# Point mutations in a minibinder against a Triplophysa tibetana immunoglobulin domain-containing protein

The target was an immunoglobulin domain-containing protein from the fish Triplophysa tibetana. The site combined a largely hydrophobic helical stretch near its N-terminus with strands and loops bearing polar and charged groups. All structures and binding changes were computed predictions, and none was measured.

Target sequence: MVHKEHKASMMLWNMIGVIVLLHLCHLEGVFGDPGEVKVSAMEGHSVTLHTDTELHTDDVIEWMFGVHSPNKIIAEFSREDNKTSYNSERLKNHLQIDDQTGSLIITNITTQHTGRYKAEIGRKSSVRFRHFSVTVYVLS

Starting binder, 77 residues: MTKEEKEKKLQEIVLRALSLVDEFFDKEDEALKKAKKEPTEEEKERLEKKYQKELQKEFDEKYKELVKEYEEVLNSP

A model of the two together, with the target as the first chain:
């Protein structure tokens, strides 16, 4: 109870600080990269980051996240092994991977999910990437 | 300085703030992993609270410095 509320409050507080700086700095162009899909979401909803493909039998997908750079692996799925791993203790209760498409489903989304996401979809000779910028907002 | 130069400096400070958030997300995940190794839920929760207090203090100090830099650039002639 106390830990859960304190942790959520700390995360929200930190993200609010970053959002305020973004408003002051006109950083919308820096935040988005070419080919990056922009996603806006309201807190409490579920969001799907679509890969827009179907996974081949030997495909592995890695999902990565970061507010500045999406370099931290947060979820992995191996179709051949039928094995899903969620690599972030902080986020794992909100993440699901669609085992047909590799799409990432973020349930009960919060402001701590604001940031950039990258999917790396790979098999032997073919690696594809999908990039997303997610902004989560709260009505006040 | 020029309007363009000011905007570039402000952008650089916000990018550093975003990197700071990434750093602390990593630190939080590592702290949670360490606390999971404790034999009881009571000991796990106690360590989680300890790590959260330490991380919050460190973050607040670094974030305050970035806000100060941001304000100095905003107010520069």

The binder met the target mainly through its first helix, with a few contacts from its second. Each mutant was built on the reference, the best design up to that point, and compared with it.

## Y63->F

Y63->F was likely a setback for predicted binding. In helix 2, Y63 had only grazed target G17, V18 and L21, whereas phenylalanine packed against V18. Removing the hydroxyl might have suited these nonpolar neighbours, so the contacts did not explain the decline.

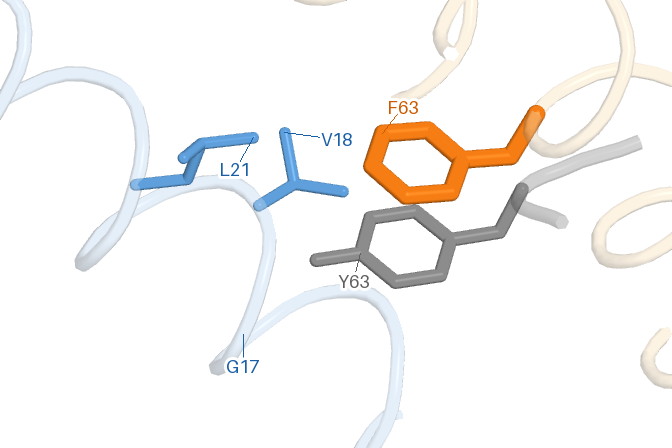
Y63->F near target G17, V18 and L21, with the old side chain gray, the new one orange and target residues blue. The close-ups each come from a single predicted structure, whose polar contacts are dashed; the discussion ignores those that don't recur across predictions.

## D26->E

In terms of predicted binding, D26->E was a large step backward. D26, in helix 1, had formed a salt bridge with target K72, and the mutant could not be placed reliably. Glutamate keeps the charge but adds a methylene, which suggested that the pairing depended on reach.

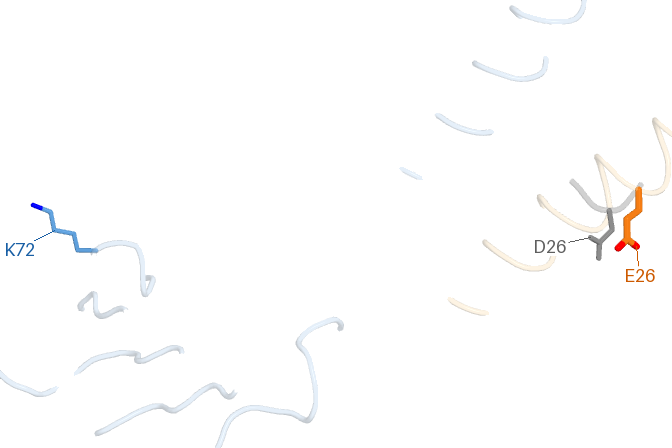
D26->E beside target K72.

## E28->L

With E28->L in place, the binder was predicted to bind far worse. E28, in helix 1, had lain against target R90 and formed a salt bridge with it. Leucine cannot offer that pairing, which may explain why no dependable complex emerged.

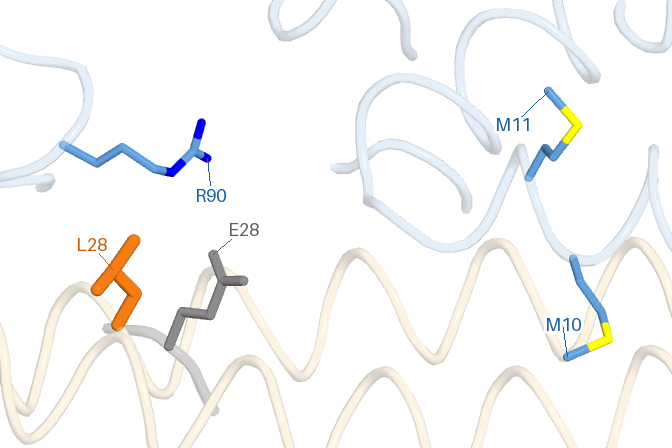
E28->L with target M10, M11 and R90.

## E48->F

With E48->F, computed binding came out much weaker than for the reference. E48, in helix 2, had made no lasting target contact, and the mutant's position was uncertain. No lost contact accounted for this, although an exposed aromatic ring may suit the binder's helix less well than glutamate.

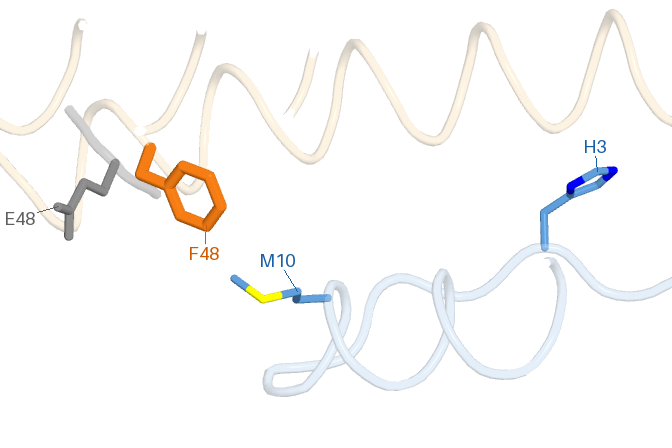
E48->F with target H3 and M10.

## L18->F

Under L18->F, predicted binding was worse. L18, in helix 1, had rested on target loop residues V67 and H68, while the mutant lacked a well-defined binding mode. The larger, rigid ring may have fitted poorly against this loop.

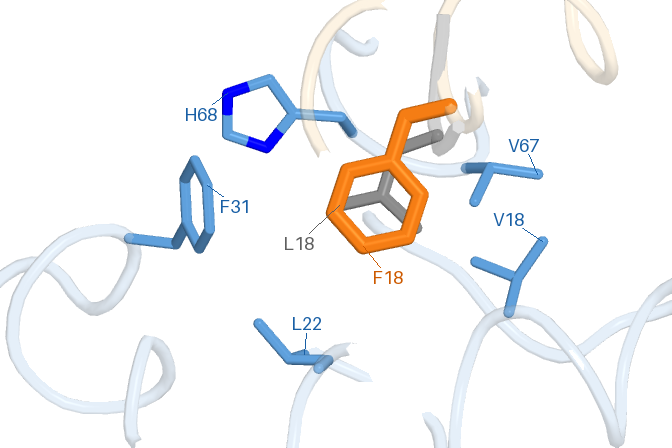
L18->F among target V18, L22, F31, V67 and H68.

## V14->T

V14->T was likely an improvement in predicted binding. In helix 1, V14 had packed against target L21, C25 and L27; threonine kept L27 and exchanged the others for H23. It retains valine's branched shape but replaces a methyl with a hydroxyl, plausibly a better neighbour for histidine, though no hydrogen bond was seen. This mutant became the reference.

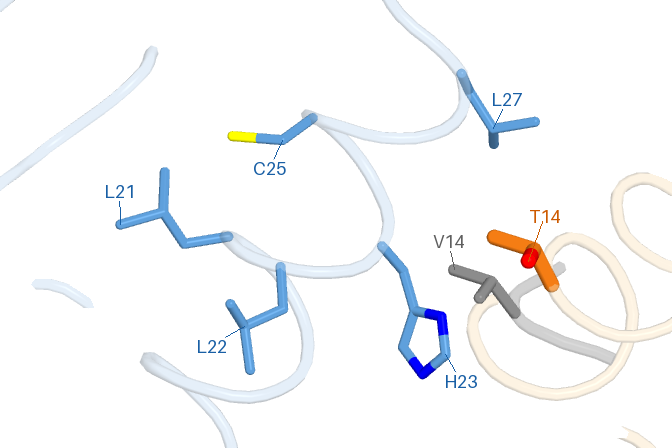
V14->T among target L21, L22, H23, C25 and L27.

## Y70->F

In terms of predicted binding, Y70->F was a step backward from the new reference. Y70, in helix 2, had brushed target H26, whereas phenylalanine held no persistent contact. Binder E28 also lost a hydrogen bond it had made to target W13 in the reference. The tyrosine hydroxyl may have helped reach H26.

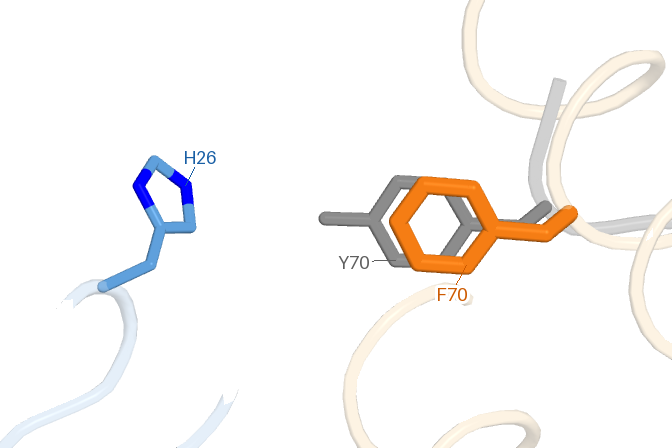
Y70->F near target H26.

## K36->E

The K36->E mutant was expected to bind far worse. K36, in helix 1, had packed and formed a salt bridge with target E89, while lying near the like-charged target K92. No reliable complex was obtained after the charge reversal. Repulsion from E89 probably outweighed any relief near K92.

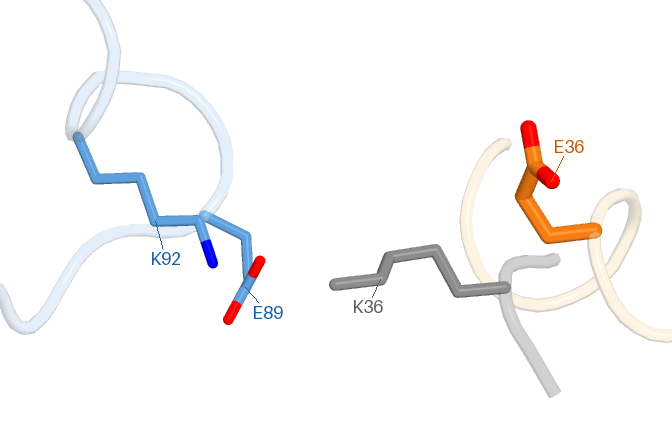
K36->E with target E89 and K92.

## E48->N

With E48->N, modelled binding came out much weaker. In this reference, E48 had just touched target E5, and asparagine made no stable contact. Elsewhere, binder F59 gained packing on target M15, and binder L18 lost target V67. Both replacements at position 48 removed a negative charge and a good helix former, so an indirect effect was possible, but the cause remained unclear.

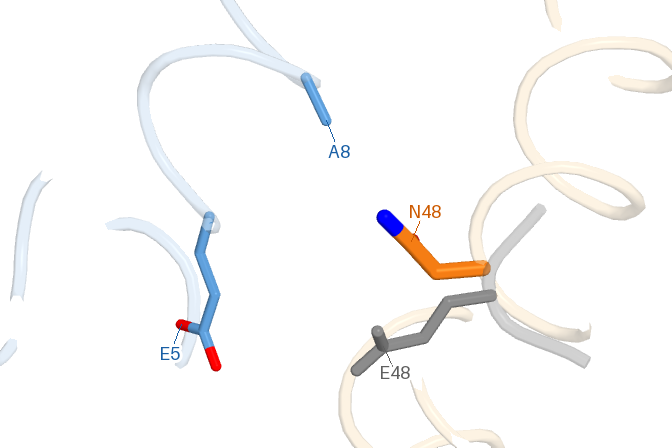
E48->N near target E5 and A8.

## F25->L

Under F25->L, predicted binding was worse. F25, in helix 1, had packed against target W13, F65 and R90, and leucine retained only R90. The hydrogen bond from binder E28 to target W13 also disappeared. A smaller aliphatic side chain apparently could not span the surface that the ring had covered.

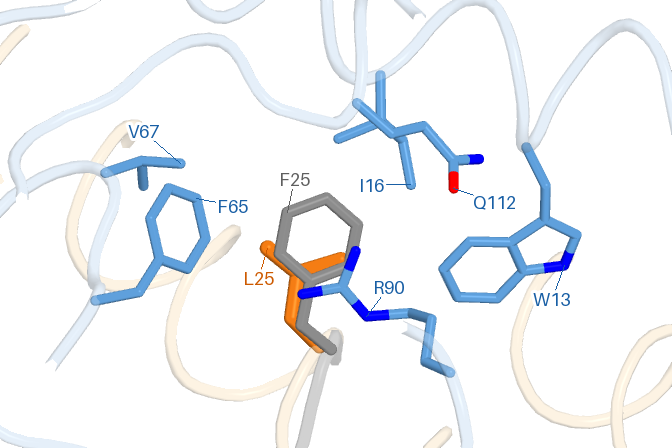
F25->L among target W13, I16, F65, V67, R90 and Q112.

## L15->E

L15->E was likely a setback for computed binding. L15, in helix 1, had contacted target L27 and H68. Glutamate kept H68 but traded L27 for F31, and binder F24 lost its packing on target W13. Placing a charge on this largely nonpolar patch probably carried a desolvation cost.

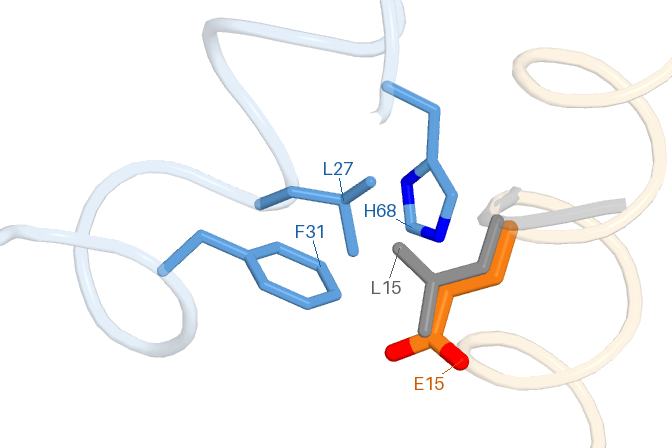
L15->E with target L27, F31 and H68.

## D22->R

In terms of predicted binding, D22->R was a major step backward. D22, in helix 1, had nestled against target G66, V67 and H68 and hydrogen-bonded to the backbone of V67, H68 and S69. The mutant had no trustworthy placement. A compact carboxylate can accept bonds from successive backbone NH groups, a role that long, positive arginine presumably could not fill.

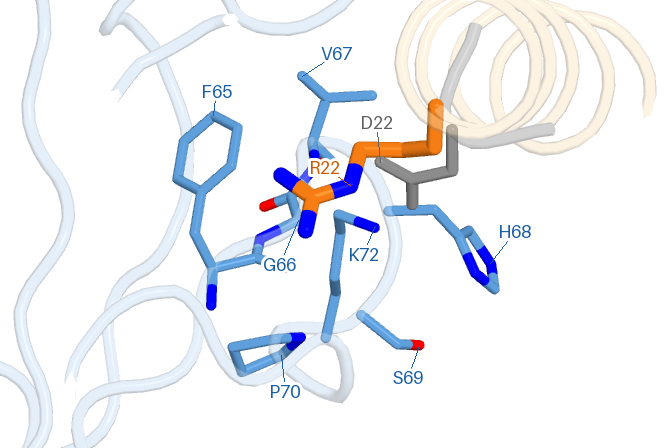
D22->R, laid onto the earlier design's pose, with target F65, G66, V67, H68, S69, P70 and K72.

## E28->S

With E28->S in place, the binder was predicted to bind much more poorly. In this reference, E28 had hydrogen-bonded to target W13 and packed against W13 and R90. Serine, like leucine, left the complex ill-defined. Together they suggested that neither polarity nor bulk alone could replace a long acidic side chain beside R90.

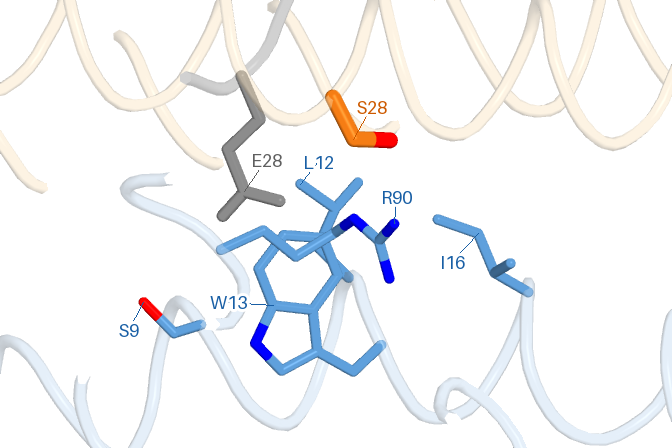
E28->S with target S9, L12, W13, I16 and R90.

## Q56->N

With Q56->N, computed binding came out far weaker. Q56, in helix 2, had packed on target L12 and hydrogen-bonded to its backbone, whereas asparagine merely skimmed target M10. Binder F24 and E28 also lost their contacts with target W13. The shorter amide probably could not reach the backbone, loosening this segment of the target.

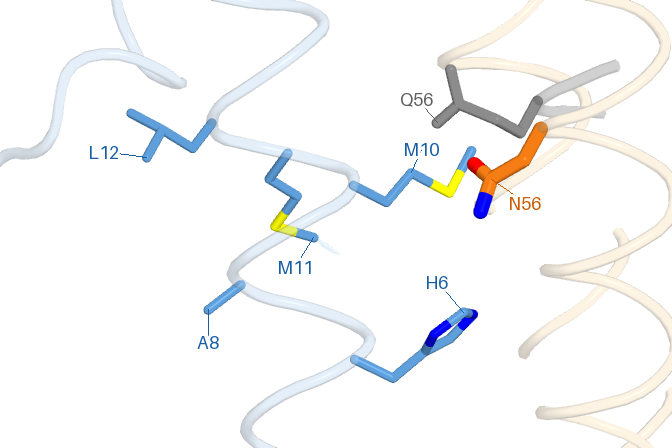
Q56->N with target H6, A8, M10, M11 and L12.

## F25->Y

Under F25->Y, predicted binding was better. Tyrosine kept phenylalanine's contacts with target F65 and R90, gave up W13, and added I16 and V67. Binder D22 lost its packing on target H68, while binder F24 lost its packing on target W13 and binder E28 its hydrogen bond to it. The retained ring and extra reach plausibly bridged the target's helix and loop more effectively. Losing those W13 interactions was therefore not necessarily harmful. This mutant became the reference.

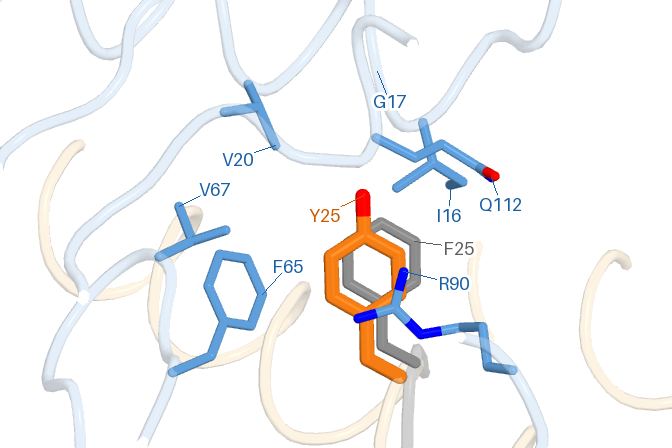
F25->Y among target I16, G17, V20, F65, V67, R90 and Q112.

## Y25->E

Y25->E was likely a severe setback for predicted binding. Y25 had packed against target I16, F65, V67 and R90, and glutamate yielded no convincing complex. Although an acid could in principle pair with R90, this result and that for leucine suggested that the pocket favored an aromatic ring.

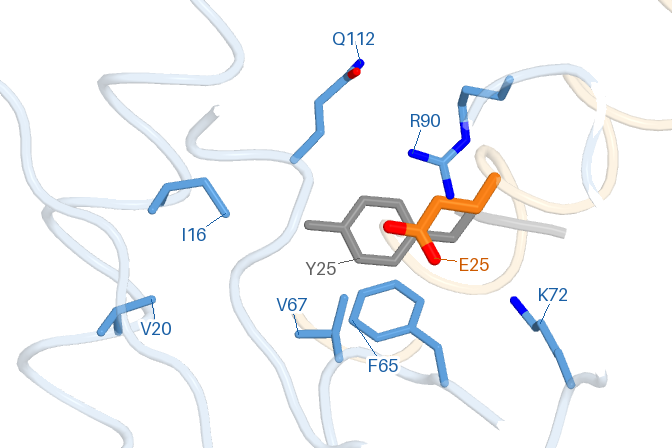
Y25->E with target I16, V20, F65, V67, K72, R90 and Q112.

## Final design

The best design carried V14->T and F25->Y. It was predicted to bind far better than the starting binder, with a confidently modelled interface.

Final sequence: MTKEEKEKKLQEITLRALSLVDEFYDKEDEALKKAKKEPTEEEKERLEKKYQKELQKEFDEKYKELVKEYEEVLNSP

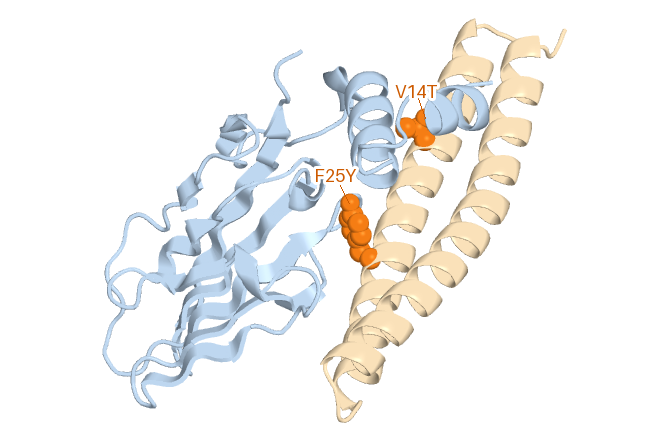
The whole final complex, with the target pale blue, the binder pale orange and the side chains that differ from the start as orange spheres.

## What the target favored

The predictions favored a first helix that was mostly nonpolar along one stretch and charged along the next. Binder T14, L15 and L18 covered target H23, H26, L27, V67 and H68, while Y25 lay against target I16, F65, V67 and R90. Threonine was preferred to valine at position 14, leucines were favored at 15 and 18, and position 25 called for an aromatic ring, with tyrosine the best tested.

Among the charged positions, the predictions favored binder D22 against the backbone of target V67 to S69, D26 opposite target K72, E28 beside target R90, and K36 opposite target E89. Binder D29, never mutated, also paired with target K72 and hydrogen-bonded to target S88 and the backbone of E89 and R90.

On helix 2, the predictions favored keeping Y63 and Y70, which hydrogen-bonded to target H23 and H26, respectively, in the final model. They also favored retaining E48 and Q56, although neither made a steady contact there. The changes to avoid were charge reversal at binder position 22 or 36, loss of the acid at 28 or 48, an acid at 15 or 25, a bulky ring at 18, removal of the hydroxyl at 63 or 70, and even a one-carbon change in length at 26 or 56.